Engineer: A loop phenylalanine, flanked by an aspartate and an arginine, marks the site on our target, subtilisin-chymotrypsin inhibitor-2A from Oryza. The binder is a nanobody, numbered sequentially along its chain.

The target: MSSGGEERKTSWPEVVGLPAEEAKKVILKDMPDADIVVVPVGTPVTMDFRPNRVRIFVDTVAGTPTIG

The starting nanobody: QVQLVESGGGLVQAGGSLRLSCAASGSIGIIDAMGWYRQAPGKQRELVAAIARDGRTEYGDFVKGRFTISRGNAKNTVYLQMNSLSVEDTAVYYCAAMIRSAAGIMLTYWGQGTQVTVSS

Structure prediction before any mutation:
């Protein structure tokens, strides 16, 4: 199976400080096939390494993406 | 930029053992899980073993206690001890990691793979 250009964007520093809904829009523009899941910081991760899932970890008070 | 580098693959006789290593490097945020997948020619990539940051482990059904995943002291390294190897274990073994960036976004990263060949 050939999949040309595998230069997938791997970071979104531009979404830092945005509400989760806005961050989703930015990510979907770059990865239209992303299966985006918004979860609270501290949520345990499942170990099912799915290639198109993107988890956004948010601070439950503000709903803003943050590193946990 | 995150890089996963596998090592330890090679040729081994049936019944033998190998130890695979994988190290993550680059601008690493938080590694939530690391693991190993394998793919033999004509087959789909399948889970071999995974270990989460909290110590949880999972193994593919075919492992049947023969392989053990462990984390290195540096926490950016994972090892796979493979014992009692058989010809059916011949495959390219890929390291994978779920890494959370500074933006709170977690993605799966893959290494380039290391070949394991078991001779009968």
């Amino acid at each position: 199976m050939s999949s040309g250009g595998e230069e997938r964007k791997t970071s979104w520093p531009e979404v830092v400080g945005l509400p989760a809904e806005e961050a989703k829009k930015v990510i979907l523009k770059d990865m239209p096939d992303a299966d985006i899941v918004v979860v609270p910081v501290g949520t345990p991760v499942t170990m099912d390494f799915r290639p198109n899932r993107v988890r956004i970890f948010v601070d439950t008070v503000a709903g803003t993406p943050t590193i946990g | 930029q995150v890089q996963l580098v596998e090592s330890g693959g090679g040729l081994v006789q049936a019944g033998g053992s190998l130890r695979l290593s994988c190290a993550a490097s680059g601008s690493i945020g938080i590694i939530d899980a690391m693991g190993w997948y394998r793919q033999a020619p004509g087959k789909q990539r399948e889970l071999v073993a995974a270990i989460a940051r909290d110590g949880r482990t999972e193994y593919g059904d075919f492992v049947k206690g023969r392989f053990t995943i462990s984390r290195g002291n540096a926490k950016n390294t994972v090892y796979l001890q493979m014992n009692s190897l058989s010809v059916e274990d011949t495959a390219v073994y890929y390291c994978a990691a779920m890494i959370r960036s500074a933006a709170g976004i977690m993605l799966t990263y893959w290494g380039q793979g290391t070949q394991v060949t078991v001779s009968s």

Analyst: Every structure and outcome here is computed, with no experiment to confirm it. Each variant is compared with the template, the best design so far.

Engineer: The start has no reliable pose, so its contacts are unknown. Does I105P, in CDR3, strengthen binding?

Analyst: No, predicted binding gets weaker. No clear pose emerges to explain why.

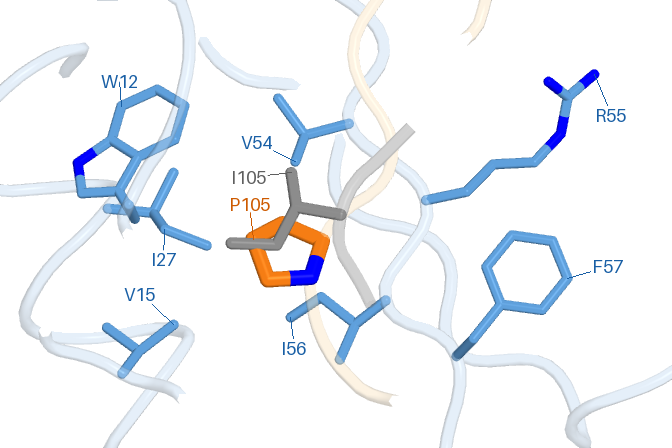
I105P near target Val15 and Ile56, with the old side chain gray, the new one orange and target residues blue. Each close-up shows one of several predicted models, with close polar atoms joined by dashes; some don't hold up in repeat predictions, and the text doesn't count them.

Engineer: Weaker or stronger: the binder with M98K, also in CDR3?

Analyst: Weaker, by prediction. The binder remains unplaced, leaving the cause open.

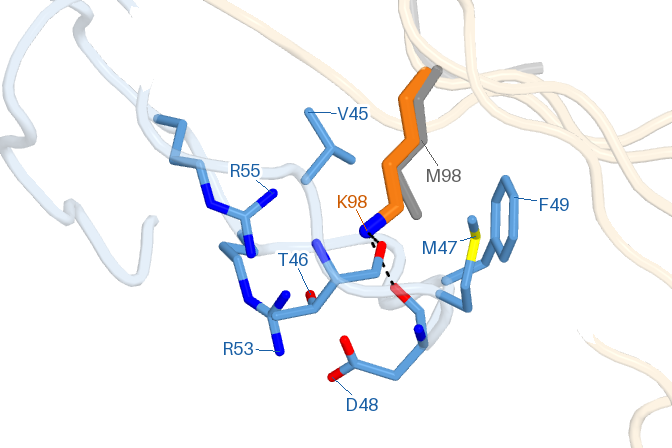
M98K near target Phe49 and Arg55.

Engineer: Compare D32Y/M98N/L107H, spanning CDR1 and CDR3, with the template: which binds more tightly?

Analyst: The template is expected to. With three edits and no settled pose, none can be singled out.

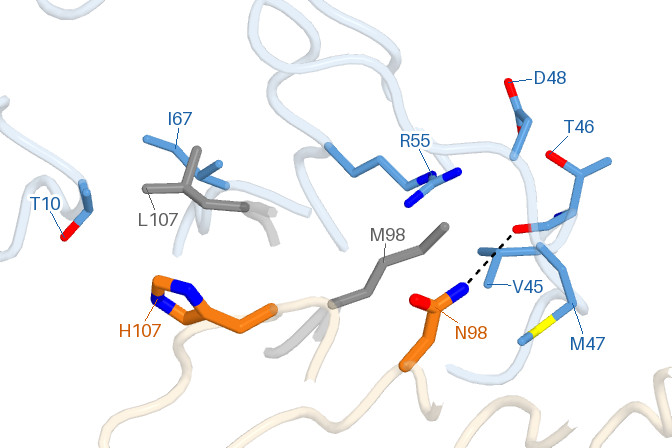
M98N and L107H near target Thr10, Met47 and Arg55.

Engineer: Does T57A/I105L/Y109R, in CDR2 and CDR3, strengthen binding?

Analyst: No, computed binding weakens, again without contacts to interpret.

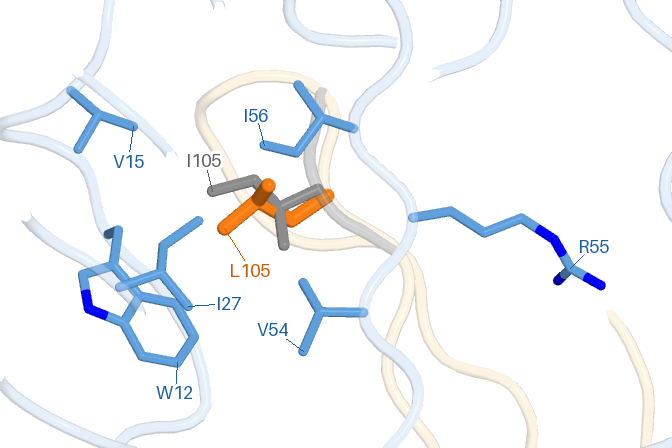
I105L near target Trp12, Val15 and Ile56.

Engineer: Weaker or stronger with D32E, in CDR1?

Analyst: Weaker in the model. Glutamate keeps the charge and adds length, but no dependable pose shows why that matters.

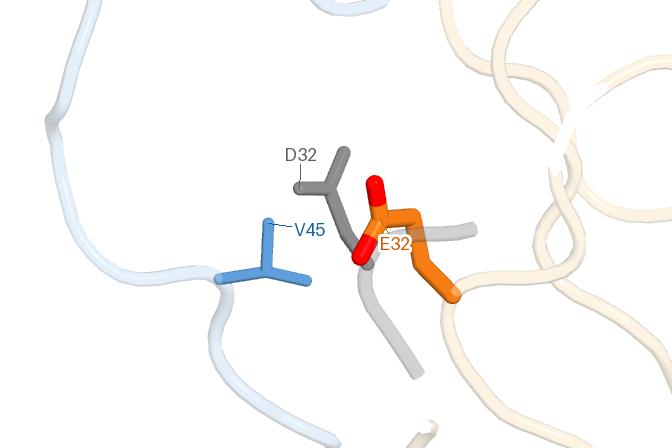
D32E near target Val45.

Engineer: Which binds more tightly, M98D or the template?

Analyst: Neither; they look equivalent in prediction, so the template stays. A pose does appear, with binder Asp98 against target Phe49 and forming a salt bridge to target Arg55, but it brings no clear gain.

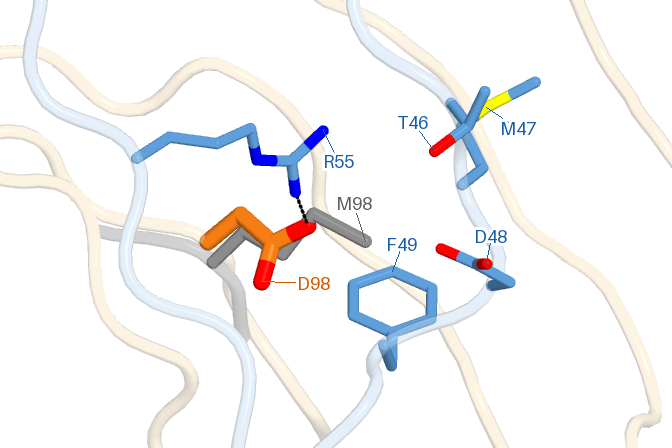
M98D near target Phe49 and Arg55.

Engineer: Does T108W, in CDR3, strengthen binding?

Analyst: No, modelled binding gets weaker. Tryptophan is much bulkier, though without a pose, crowding is only a guess.

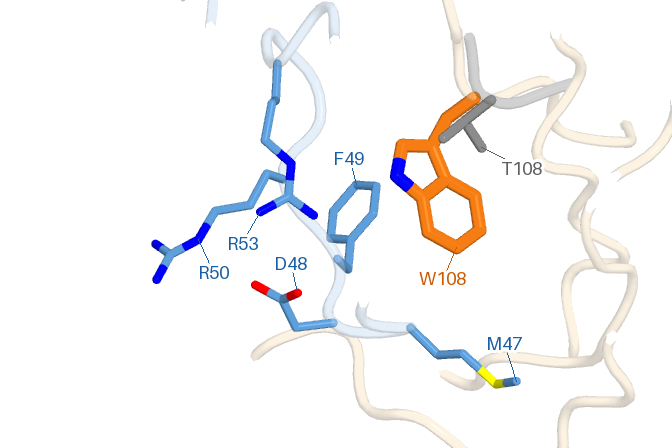
T108W near target Phe49 and Arg50.

Engineer: Weaker or stronger with A52L, in CDR2?

Analyst: Neither, as predicted. The placement stays uncertain, and the edit is not kept.

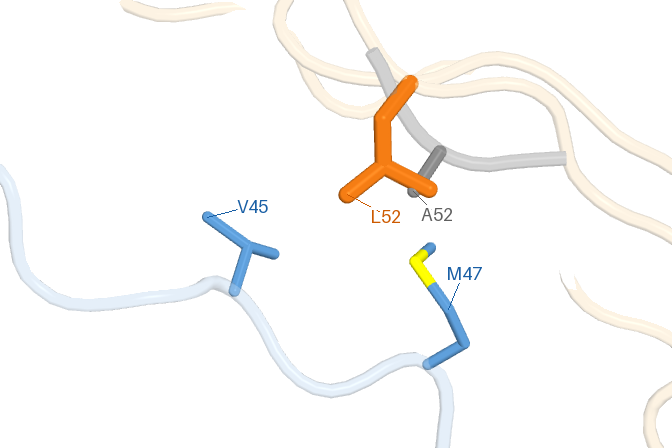
A52L near target Val45 and Met47.

Engineer: Compare I30S/S101D/T108S, in CDR1 and CDR3, with the template: which binds more tightly?

Analyst: The variant is predicted to, and it becomes the template. It has a defined pose, where binder Ser108 grazes target Phe49 and Arg50, while binder Ser30 and Asp101 make no lasting contact. These sparse contacts don't explain the gain, and no single edit can take credit.

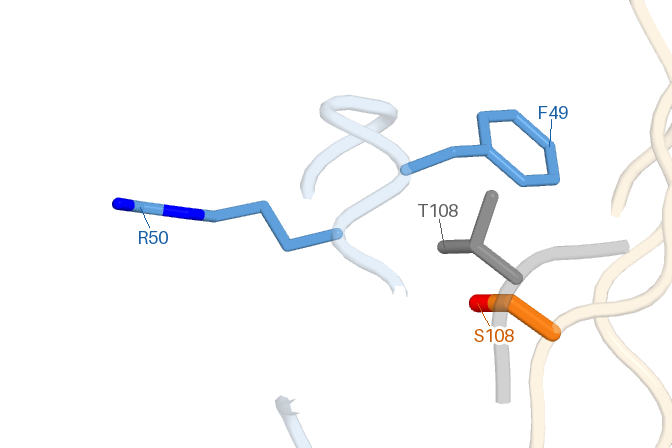
T108S near target Phe49 and Arg50.

Engineer: In this template, binder Met98 rests against target Met47, Asp48 and Phe49. Does M98I strengthen binding?

Analyst: No, predicted binding weakens and the pose becomes uncertain. Isoleucine branches close to the backbone and may fit poorly against this target loop.

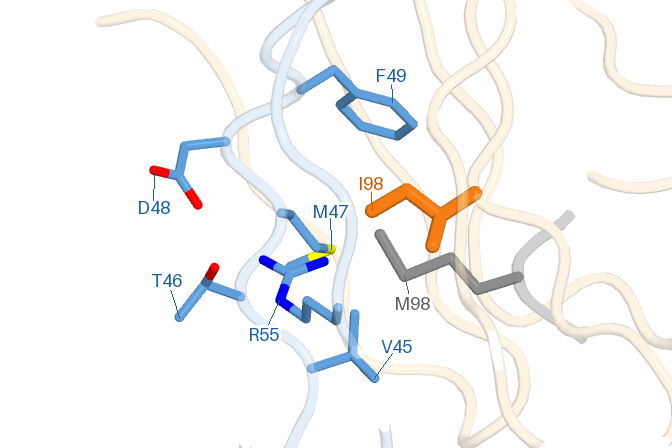
M98I near target Met47, Asp48 and Phe49.

Engineer: Binder Ala96 touches target Phe49, binder Arg100 meets target Phe57, and binder Ile105 lies against target Val15 and Ile56. Weaker or stronger with A96Y/R100K/I105N?

Analyst: Far weaker in the model, with no reliable pose. Tyrosine may crowd target Phe49, and asparagine may suit the nonpolar patch poorly, but the effects can't be separated.

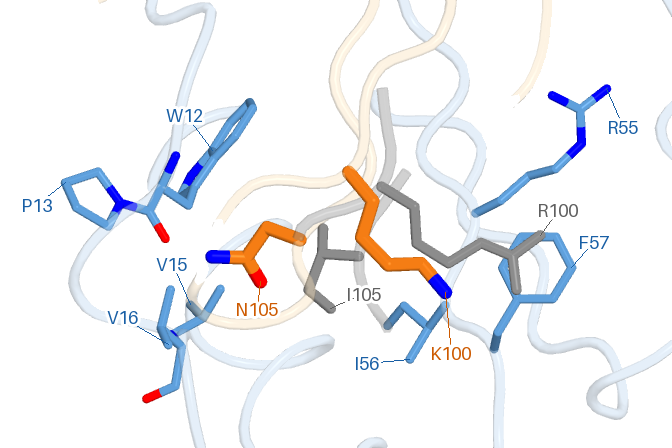
I105N and R100K, laid onto the template's pose, near target Val15, Ile56 and Phe57.

Engineer: Binder Glu58, in CDR2, leans on target Met47. Which binds more tightly, E58V or the template?

Analyst: Neither; computed binding is about equal, and Glu58 stays. Valine touches the same methionine, suggesting that this contact needs no charge.

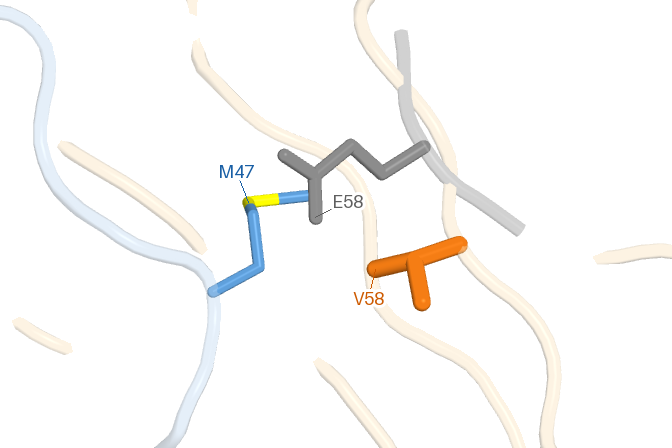
E58V near target Met47.

Engineer: Binder Ser108 only brushes target Phe49 and Arg50. Does S108W strengthen binding?

Analyst: No, it is expected to weaken, and the pose is no longer clear. A light contact need not mean there is room for a large ring.

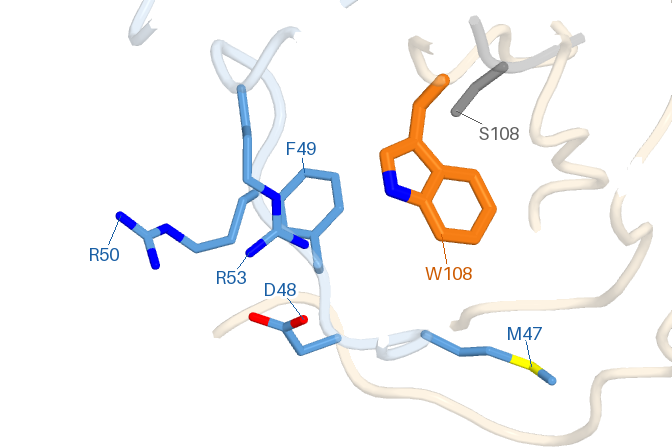
S108W near target Phe49 and Arg50.

Engineer: Binder Arg56 hydrogen-bonds to the backbone of target Val45, binder Asp101 has no steady partner, and binder Gly104 pairs backbone to backbone with target Phe57. Weaker or stronger with R56Y/D101A/G104I?

Analyst: Weaker by prediction, without a settled pose. Losing the arginine's hydrogen bond or the glycine's backbone freedom could each contribute, though neither edit is isolated.

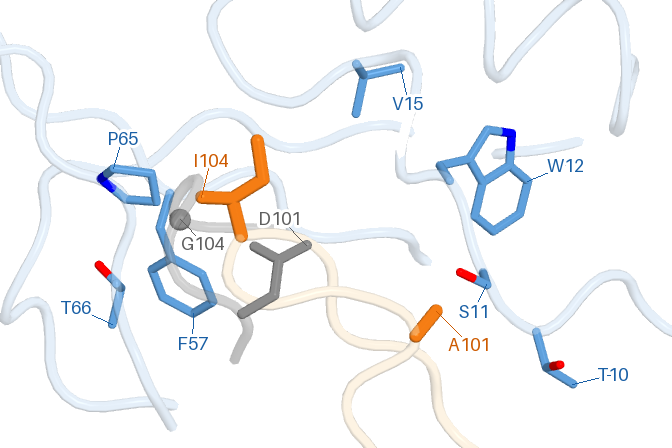
G104I and D101A near target Ser11, Trp12 and Phe57.

Engineer: Back at binder Ser108, at the edge of target Phe49 and Arg50, which binds more tightly, S108L or the template?

Analyst: The template, in the model. The variant can't be placed reliably. Leucine and tryptophan both fare worse here, which suggests limited space.

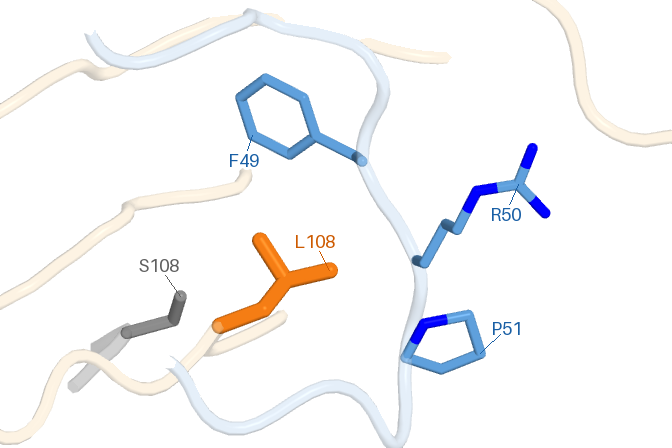
S108L near target Phe49, Arg50 and Pro51.

Engineer: Binder Arg100 lies against target Phe57. Does R100D strengthen binding?

Analyst: No, predicted binding drops, and the pose is uncertain. Arginine's long chain and flat, positive tip can suit an aromatic ring, whereas short, negative aspartate probably can't replace that contact.

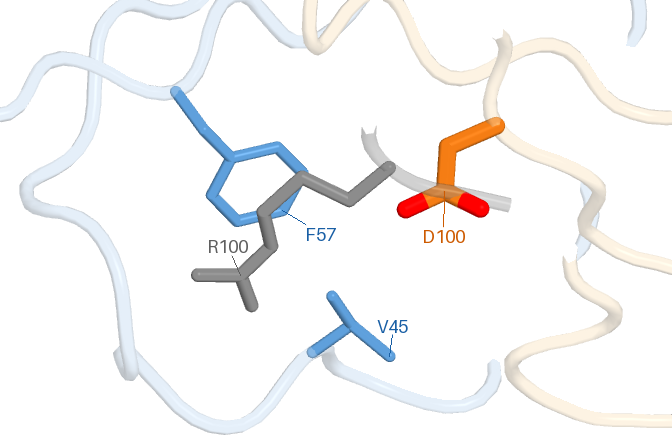
R100D near target Val45 and Phe57.

Engineer: Binder Ile105 sits against target Val15 and Ile56. Weaker or stronger with I105Q?

Analyst: Far weaker, as computed, with no dependable pose. This single edit suggests that the patch needs a hydrophobic partner, since a buried amide would give up water with little in return. Shape may matter too, given the earlier proline result.

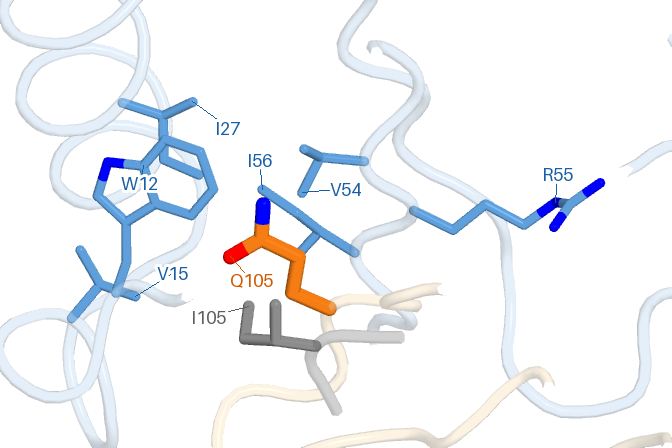
I105Q, laid onto the template's pose, near target Val15, Ile27 and Ile56.

Engineer: Binder Met106 contacts target Val45, Arg55 and Phe57, and shares a backbone hydrogen bond with that arginine. Which binds more tightly, M106E or the template?

Analyst: The M106E variant, by prediction, so it becomes the template. Binder Glu106 keeps the backbone bond and the packing against target Arg55 and Phe57, loses Val45, and adds a salt bridge to Arg55. Binder Ser108 also gains a hydrogen bond to the backbone of target Arg50. Glutamate probably works by adding a complementary charge while staying long enough to pack.

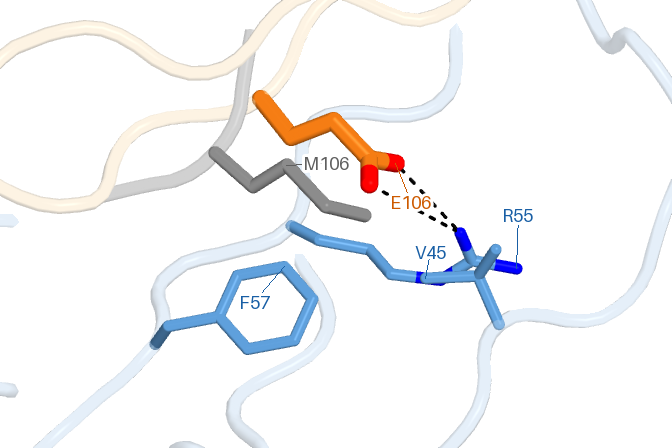
M106E near target Val45, Arg55 and Phe57.

Engineer: Binder Met98 now touches target Val45 and Phe49. Does M98G strengthen binding?

Analyst: Yes, predicted binding strengthens greatly, and the edit is kept. Binder Gly98 hardly touches target Phe49, but contacts appear elsewhere. Binder Ala33 meets target Met47, and the binder's framework residues Tyr37 and Trp110 hydrogen-bond to the backbones of target Met47 and Phe49, respectively.

Removing the side chain probably lets the target loop settle closer. That fits the results on earlier templates, where bulky lysine and isoleucine do worse and the smaller aspartate holds level.

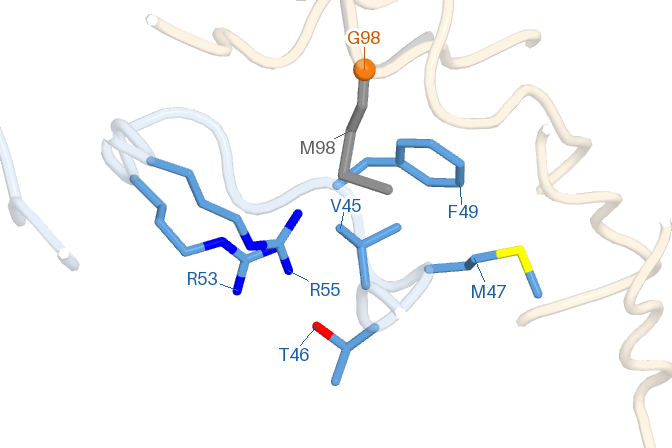
M98G near target Val45, Met47 and Phe49.

Engineer: Which design ranks best overall?

Analyst: The one carrying I30S/M98G/S101D/M106E/T108S, predicted to bind far better than the start, with a confidently modelled interface.

Its sequence: QVQLVESGGGLVQAGGSLRLSCAASGSIGSIDAMGWYRQAPGKQRELVAAIARDGRTEYGDFVKGRFTISRGNAKNTVYLQMNSLSVEDTAVYYCAAGIRDAAGIELSYWGQGTQVTVSS

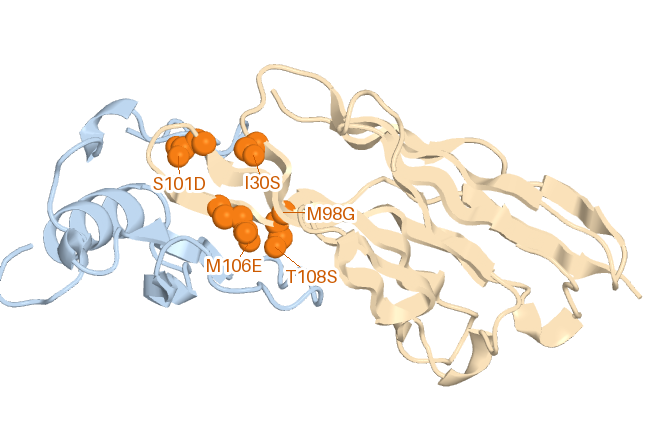
The whole final complex, with the target pale blue, the binder pale orange and side chains that differ from the start as orange spheres.

Engineer: What does this target want from a binder?

Analyst: The predictions favor a CDR3 that runs along the target's strand, with binder Gly104 and Glu106 making backbone hydrogen bonds to target Phe57 and Arg55. Between them, they favor hydrophobic isoleucine at binder position 105, against target Trp12, Val15, Ile27 and Ile56. Glutamate suits binder position 106, opposite target Arg55, and arginine suits position 100, beside target Phe57.

They also favor room for the target loop carrying Met47 and Phe49. That means glycine at binder position 98 and a small residue such as serine at 108, with binder Tyr37 and Trp110 reaching the loop's backbone. In the final model, binder Ala96 touches target Phe49, while binder Asp101 and Leu107 engage the region around target Trp12, though no variant tests those three separately.

The things to avoid are a polar side chain or proline at binder position 105, aspartate at 100, and bulk at 98 or 108.